The EF-hand domain-containing protein targeted here posed a mixed chemical problem. Its site combined exposed methionines, leucines and phenylalanines with many glutamates, so a binder had to cover greasy surface while accommodating negative charge close by. All structures and all shifts in binding described here came from computation, and none was checked by experiment.

Target sequence: MSSLGQNLTEVELQEMINQIDVDGNGIIDFSEFLTMMSQKMGSTDTEEEIWEAFKSFDKDGNGYISPDELRQVMTSLGEQLTDTEIEEMIREADENGDGQINYEEFVHMMRK

Starting binder, an 85-residue minibinder: SPEDEKRIGKLQYKIMKILLRIVYMKLSNKELIKAKKELKELIKELIKLLVKNREERPGVMKEIFALLHVHEKATKYIDEIIKNN

Predicted structure:
């Protein structure tokens, strides 16, 4: 038996693409689109998916995403970010100013 | 920069198309392997541009985490389909 993947036609797919076109006039935030696609590939709800994402980034399981953990993930994709770039990116989500991202901050950022 | 914003939009569009194709169409193993490789390169380039342009864009970190997570999910999803074909 071969794969049991989805079987939309090219026409149906193009209709979906037209509904979610992000060329400056799209009605779906690209980040929300990515979250939706992650759910489709994992068959989970939104809250569980955000938790899975957090756990994948919190490598040592201490309840925080640290600068070092963010760096490790970026390096795995072949990107070398400076310490300043990493710190600035963490500041976007770091509401309590401790230099790390806890789960509540992560959820707040992802659901905006 | 306006030039980078145009490229960001093109990368987002290409990523969208690949993800929709892997989830909603029946692709051959050859097409899935190509999609996995192409998706990785597009995500890598998009993240680089998002970081470069972070001062001009809100929500960069949200988008980057979403990209990293969807890449992990797509890789596992594709690998499982290929394994079962």
């Amino acid at each position: 038996m071969s794969s049991l993947g989805q079987n939309l036609t090219e026409v149906e797919l193009q209709e979906m693409i037209n509904q979610i076109d992000v060329d400056g006039n799209g009605i779906i935030d690209f980040s929300e689109f990515l979250t939706m696609m992650s759910q489709k590939m994992g068959s989970t709800d939104t809250e569980e998916e955000i938790w899975e994402a957090f756990k994948s980034f919190d490598k040592d399981g201490n309840g925080y995403i640290s600068p070092d953990e963010l760096r490790q993930v970026m390096t795995s994709l072949g990107e070398q970010l400076t310490d300043t770039e990493i710190e600035e990116m963490i500041r976007e989500a770091d509401e309590n100013g401790d230099g790390q991202i806890n789960y509540e901050e992560f959820v707040h950022m992802m659901r905006k | 920069s306006p030039e980078d914003e145009k490229r960001i939009g093109k990368l987002q569009y290409k990523i969208m198309k690949i993800l929709l194709r892997i989830v909603y169409m029946k692709l051959s193993n050859k097409e899935l392997i190509k999609a996995k490789k192409e998706l990785k390169e597009l995500i890598k380039e998009l993240i680089k541009l998002l970081v470069k342009n972070r001062e001009e864009r809100p929500g960069v970190m949200k988008e980057i985490f979403a990209l990293l997570h969807v890449h992990e999910k797509a890789t596992k999803y594709i690998d499982e389909i290929i394994k079962n074909n």

Each round mutated the current lead, initially this starting design, and was judged against it. Mutated positions always belong to the binder, and the residues they touch belong to the target.

## Round 1: M16V/M25R

In helix 1, M16 lay against target I20 and F33, while M25 in the following loop touched target E10 and L13. Predicted binding was about unchanged, and the lead stayed. V16 kept its partners and added I17 and F30, and R25 formed a salt bridge with E10 and a hydrogen bond to the L8 backbone. Binder K62 lost its salt bridge to target E32, perhaps offsetting these gains.

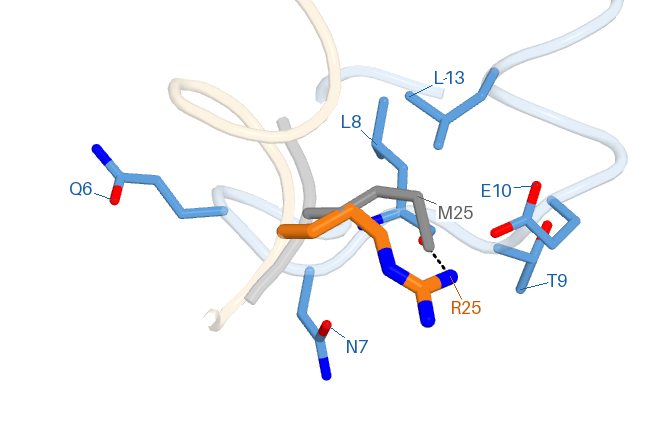
M25R beside target L8, E10 and L13, with the old side chain in gray, the new one in orange and target residues in blue. Each close-up shows one of several predicted models, with close polar atoms joined by dashes; the text follows the consensus of the predictions, so the two can differ.

## Round 2: L19R/M25R

M25R returned, now with a mutation at L19, which rested on target M37 from helix 1. The pair was expected to hurt and was dropped. R25 again paired with E10, while R19 lay against F33 and M37. Since M25R had been tolerated in round 1, the likelier cost was placing a charge among hydrophobic side chains.

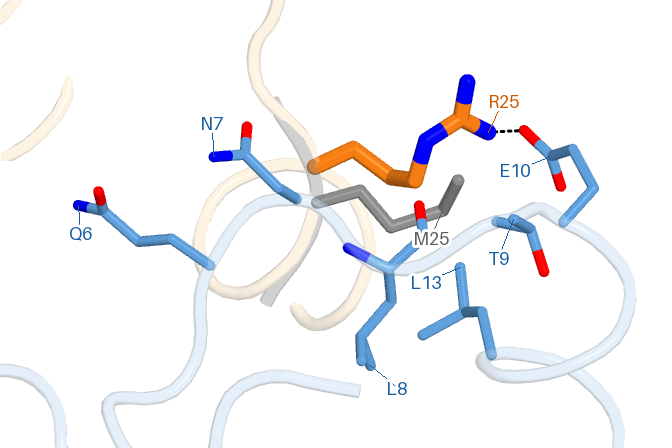
M25R with target L8, E10 and L13.

## Round 3: I47L/V51Y

On helix 2, I47 touched target M74, and V51 sat against target L81, E85 and M89. Predicted binding weakened, so neither mutation was kept. L47 traded M74 for L77, and Y51 added a hydrogen bond to E88. Binder M61 lost its backbone hydrogen bond to target E92, suggesting that the altered shapes disturbed the fit nearby.

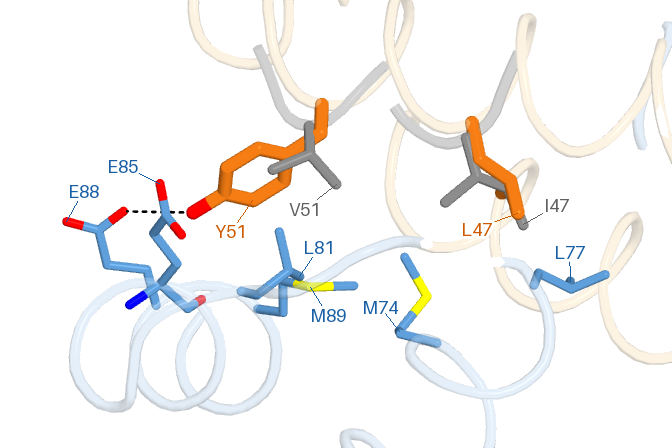
I47L and V51Y among target M74, L77, E88 and M89.

## Round 4: E63M/A66S

In helix 3, E63 leaned on target F30, and A66 on target S31 and L34. The mutations made no appreciable difference to predicted binding and were set aside. M63 picked up S31 as S66 let go of it, leaving much the same surface covered.

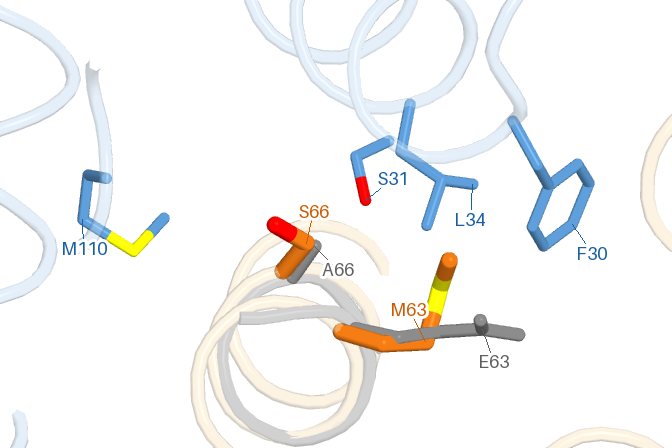
E63M and A66S near target F30, S31 and L34.

## Round 5: G59M/H69F

Loop residue G59 only grazed target E92. H69, in helix 3, hydrogen-bonded to target E49 and touched E52 and A53. Predicted binding held level, and the lead was retained. M59 reached K112, and F69 gave up the hydrogen bond but added S38. A ring of similar size may have preserved enough packing to compensate.

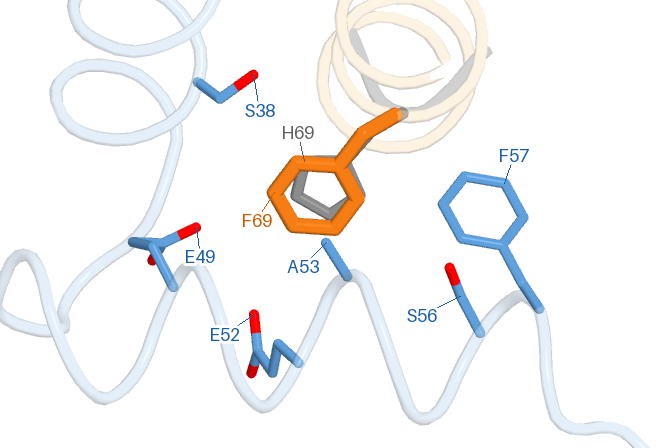
H69F facing target S38, E49, E52 and A53.

## Round 6: K26R/V70N

K26, in a loop, hardly reached target N7, while V70 in helix 3 rested on target S38. This pair was expected neither to help nor to hurt and was not adopted. R26 remained peripheral. N70 hydrogen-bonded to S38 and the L34 backbone, bonds that may only have repaid the cost of taking an amide out of water.

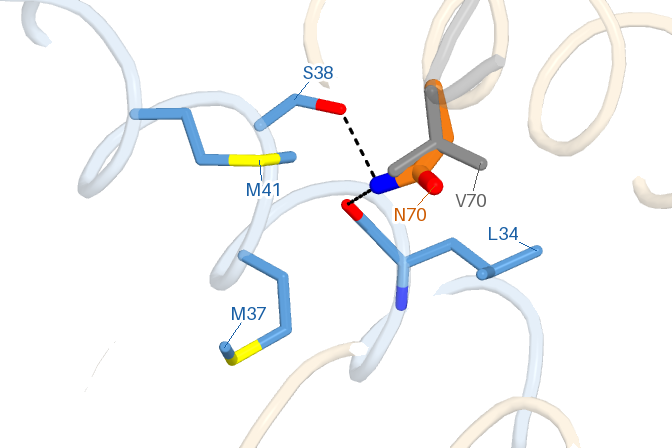
V70N beside target L34 and S38.

## Round 7: K44R/K73R

K44 in helix 2 touched target L77. K73 in helix 3 touched target S38 and formed salt bridges with E49 and E52. Predicted binding was stronger, and this design became the current lead. R44 added G78 and a salt bridge with E79, and binder I43 settled onto target L77. R73 lost E52 but kept E49 and spread onto M41 and G42. Arginine's longer reach and flat guanidinium group plausibly let it pack and pair charges at once, though neither mutation was tested alone.

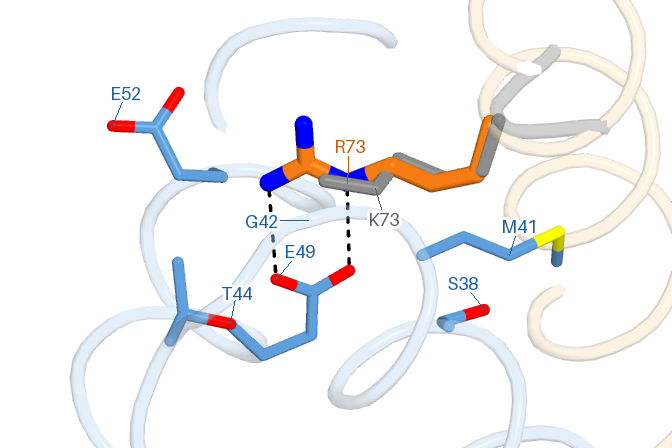
K73R with target S38, M41, G42, E49 and E52.

## Round 8: M25V/K48R

M25 touched target E10 and L13, and K48 in helix 2 lay along target E79. Predicted binding stayed about the same, as did the lead. V25 contacted L8 and L13, and R48 formed a salt bridge with E79. That glutamate was already paired with binder R44, so another partner may have added little.

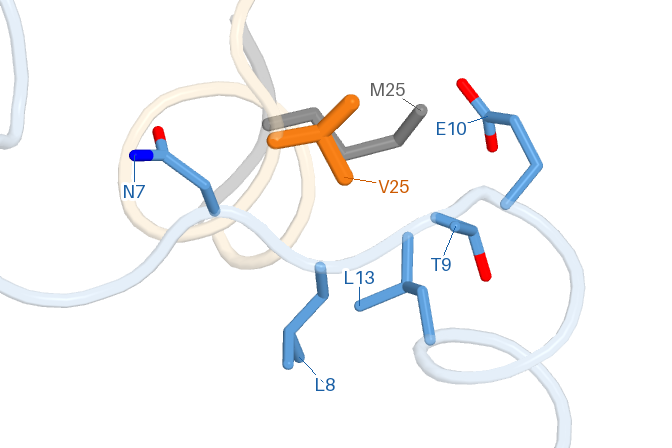
M25V near target L8, E10 and L13.

## Round 9: M25A/I43E

Here M25, against target E10 and L13, was mutated along with I43, which touched target L77 from helix 2. Predicted binding was much weaker, and the design was discarded. A25 touched only L8, E43 had no lasting contact, and binder R21 lost its salt bridge to target E10. Position 25 had tolerated other residues, so suspicion fell on swapping a hydrophobic contact for an acid, although alanine may also have been too small.

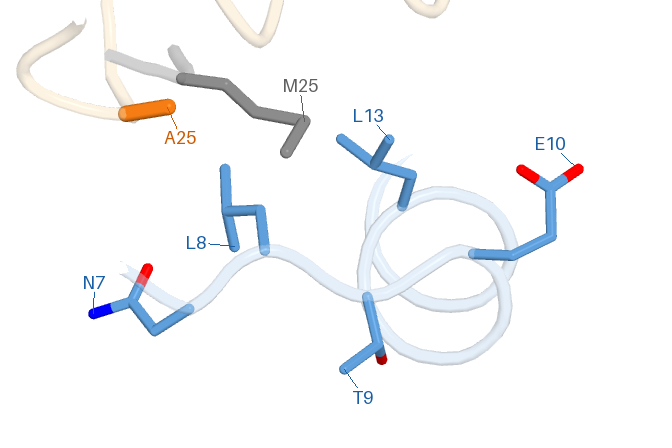
M25A with target L8, E10 and L13.

## Round 10: K62H/E63D

Early in helix 3, K62 formed a salt bridge with target E32, hydrogen-bonded to the K112 backbone and touched S31 and M110. E63 contacted target F30 and S31. These mutations were expected to hurt and were not carried forward. H62 found backbone hydrogen bonds to M109 and M110 but lost the salt bridge, and D63 scarcely reached the target. Both replacements were probably too short to sustain the original contacts.

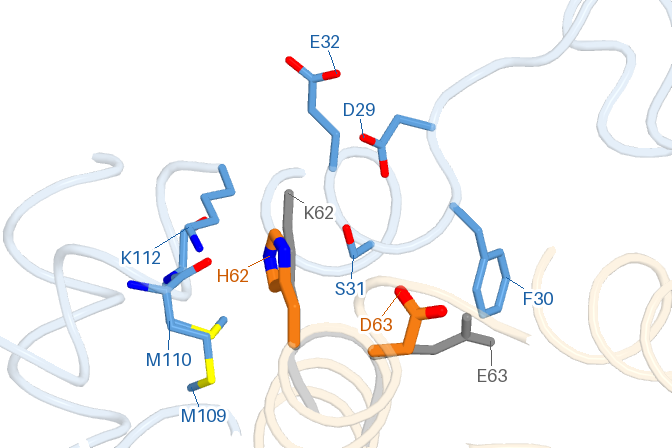
K62H and E63D among target F30, S31, E32, M109 and M110.

## Round 11: K17L/I47H

K17 in helix 1 lay on target I17, and I47 on target M74. Predicted binding fell sharply, leaving the lead in place. L17 only brushed the target. H47 touched M74, L77 and E79, but binder K40 and I43 both came off target L77. A polar ring may have fitted this hydrophobic patch poorly, though K17L could share the blame.

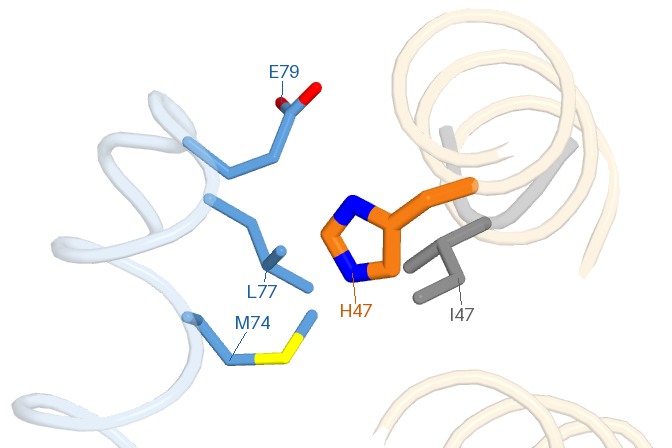
I47H against target M74, L77 and E79.

## Round 12: L46K/E63K

L46 in helix 2 just reached target F30, while E63 rested on it and made a backbone hydrogen bond to target S31. The variant had weaker predicted binding and was dropped. Neither lysine held a stable contact, and binder I15 also left target F30. Uncovering that aromatic ring was a plausible cost, and adding positive charge brought no new salt bridge.

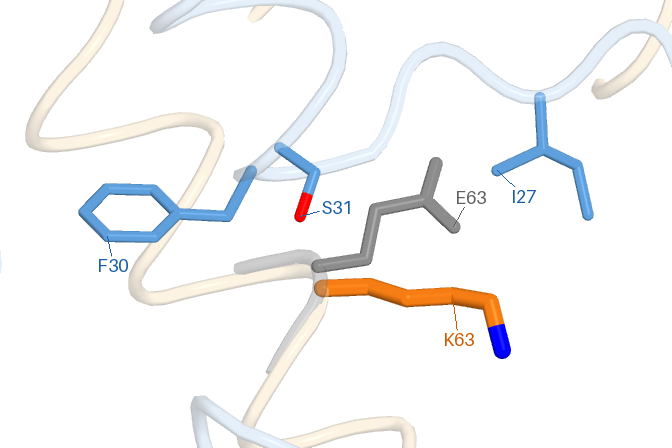
E63K near target F30 and S31.

## Round 13: Y13A/H69Q

Y13 in helix 1 covered target I17, and H69 contacted target E49 and A53. Predicted binding was weaker, so the lead stood. A13 no longer reached the target, whereas Q69 kept the E49 hydrogen bond. Removing the tyrosine's bulk was a likely cause, although the loss of the ring at 69 could not be separated from it.

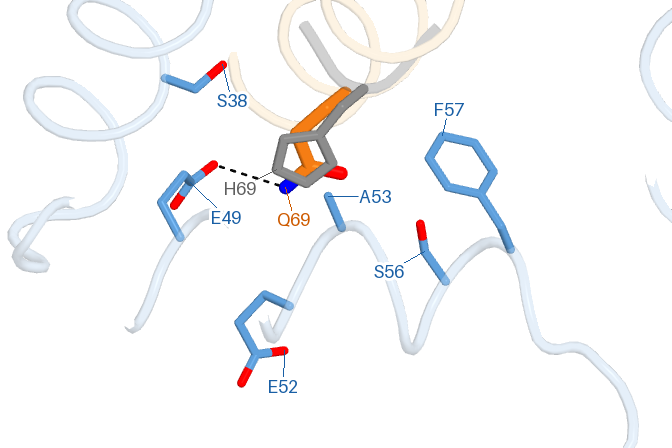
H69Q with target S38, E49 and A53.

## Round 14: I15V/R44Y

I15 in helix 1 touched target F30. R44 lay over target L77 and G78 and paired with E79. The combination was expected to hurt and was not kept. V15 still touched F30, but Y44 retained only L77. The missing salt bridge was the most evident explanation, along with binder I43 and H71 slipping off that leucine.

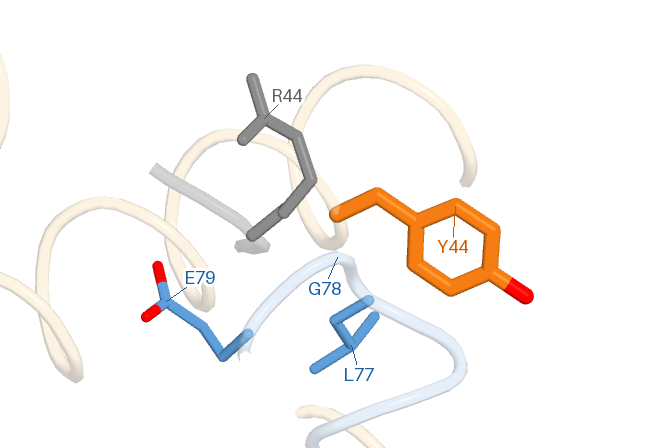
R44Y beside target L77, G78 and E79.

## Round 15: K17W/H69V

K17 touched target I17, and H69 hydrogen-bonded to target E49 next to A53. Predicted binding declined, and the lead was unchanged. W17 added L13, while V69 exchanged E49 for F57. The salt bridges from binder R21 and R44 to target E10 and E79 also disappeared, so the new hydrophobic contacts apparently did not make up for the polar losses.

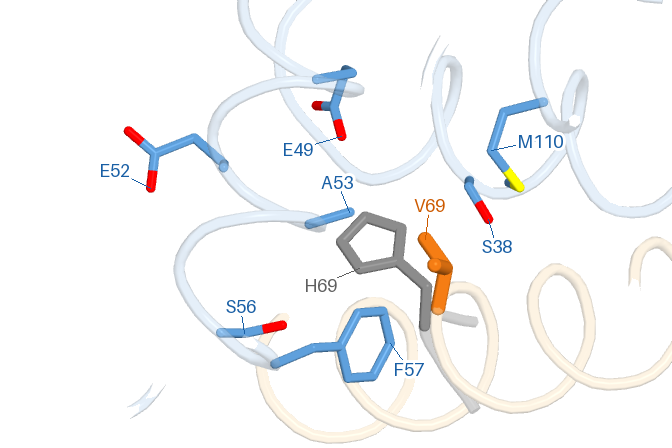
H69V near target E49, A53 and F57.

## Round 16: K40E/A74K

Binder K40 in helix 2 rested on target L77, and A74 in helix 3 on target M41. Predicted binding was far weaker, and both mutations were discarded. E40 lost contact with the target, and binder I43 also left L77. K74 still touched M41, but brought a charge to a methionine. Either mismatch could have been responsible.

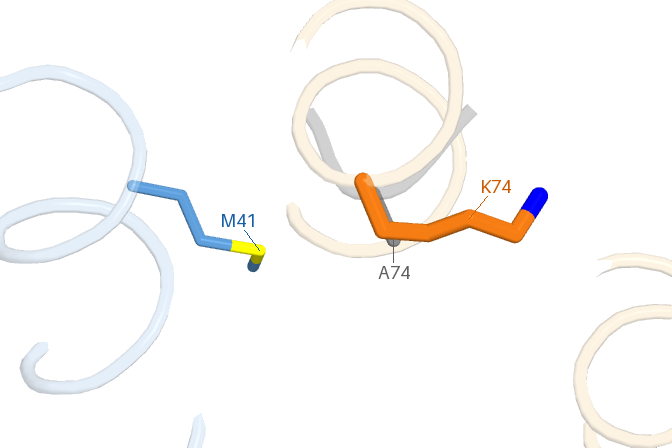
A74K against target M41.

## Round 17: R54L/V70A

R54 in helix 2 formed a salt bridge with target E88, and V70 touched target S38. The pair was expected to help, and it joined K44R/K73R in the current lead. L54 lay across E88, M89 and E92, while A70 contacted L34. Covering methionine and the nonpolar stems of the glutamates may have outweighed an exposed salt bridge. The smaller alanine may also have let helix 3 sit more comfortably, so credit could not be assigned.

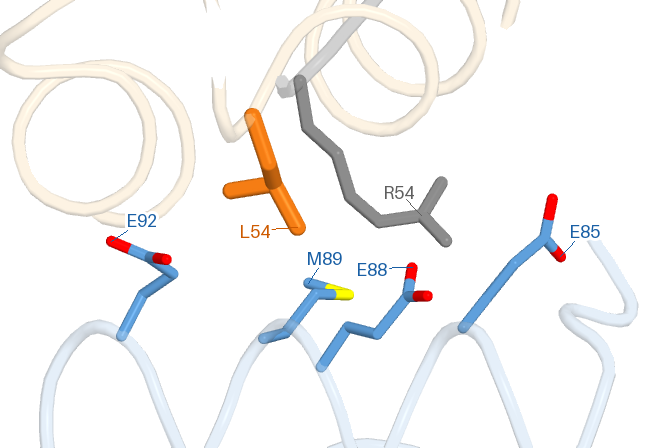
R54L with target E88, M89 and E92.

## Round 18: L67P/Y77Q

In helix 3, L67 bridged target F30 and L34, and Y77 lay on target M41. Predicted binding weakened greatly, and the design was rejected. P67 lost F30, while Q77 still touched M41. Proline lacks the backbone NH needed within a helix, so distortion of helix 3 was the likeliest cause, perhaps compounded by losing the tyrosine ring.

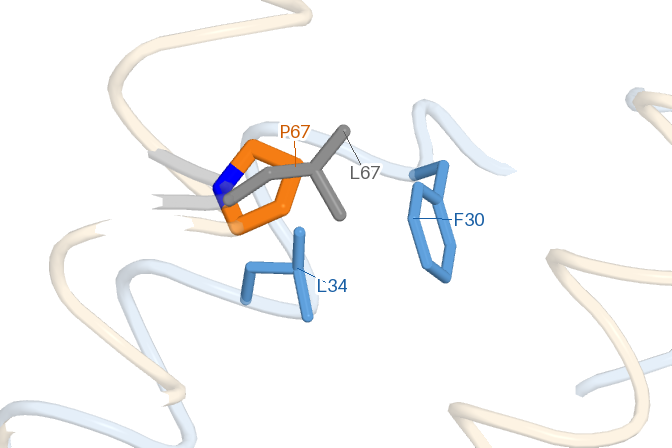
L67P beside target F30 and L34.

## Round 19: K40G/R73K

Binder K40 touched target L77, while R73 spanned target S38, M41 and G42 and paired with E49. The mutations were expected to hurt badly, and the lead was kept. K73 regained E52 but lost G42. G40 made no lasting contact, and binder I43 and H71 left target L77. As in round 16, replacing K40 coincided with uncovering that leucine, and glycine may also have loosened the helix.

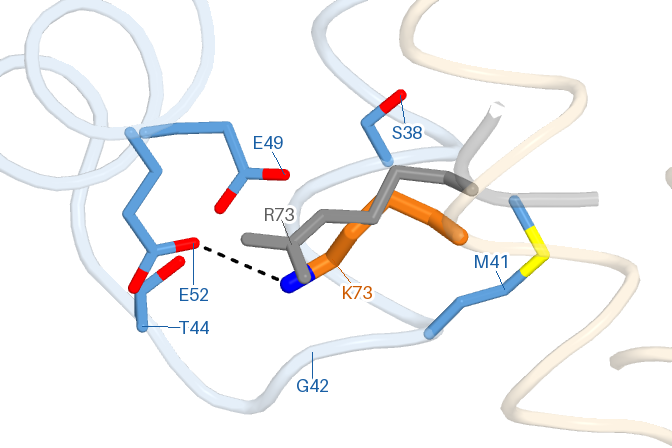
R73K among target S38, M41, G42, E49 and E52.

## What the target wants

The best design overall came from round 17 and carried K44R/R54L/V70A/K73R. It had stronger predicted binding than the start and a confidently modelled interface.

Final binder: SPEDEKRIGKLQYKIMKILLRIVYMKLSNKELIKAKKELKELIRELIKLLVKNLEERPGVMKEIFALLHAHERATKYIDEIIKNN

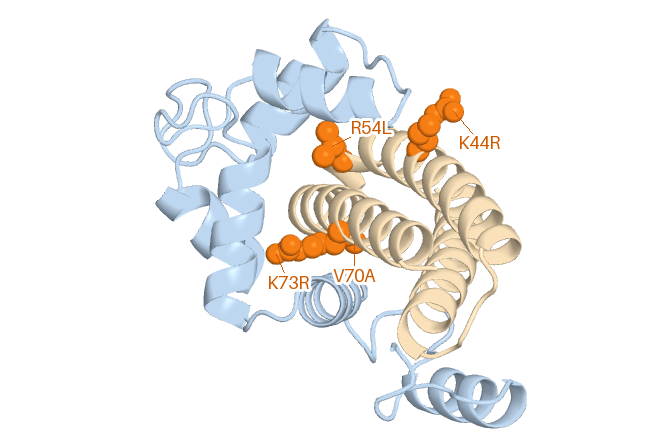
The final complex, with the target in pale blue, the binder in pale orange and side chains that differ from the start as orange spheres.

The predictions favored hydrophobic side chains across the core. Binder Y13, M16, L19 and L20 covered target I17, I20, F33 and M37, while I43, I47, V51 and L54 followed target L77, M74 and M89. In helix 3, L67 covered target F30 and L34, and the never-mutated F65 and L68 lay around target F57.

At the rim, they favored long basic residues that could also pack: binder R44 at target E79, R73 at target E49, K62 at target E32 and K40 over target L77. Position 69 fared best with a ring and position 70 accepted alanine, while 25 tolerated arginine or valine.

Because mutations came in pairs, these preferences remain inferences. The predictions argued against new charges on hydrophobic patches, proline or glycine within the contacting helices, and stripping cover from target F30 or L77. Extra hydrogen bonds or salt bridges were not, by themselves, a reliable route to stronger predicted binding.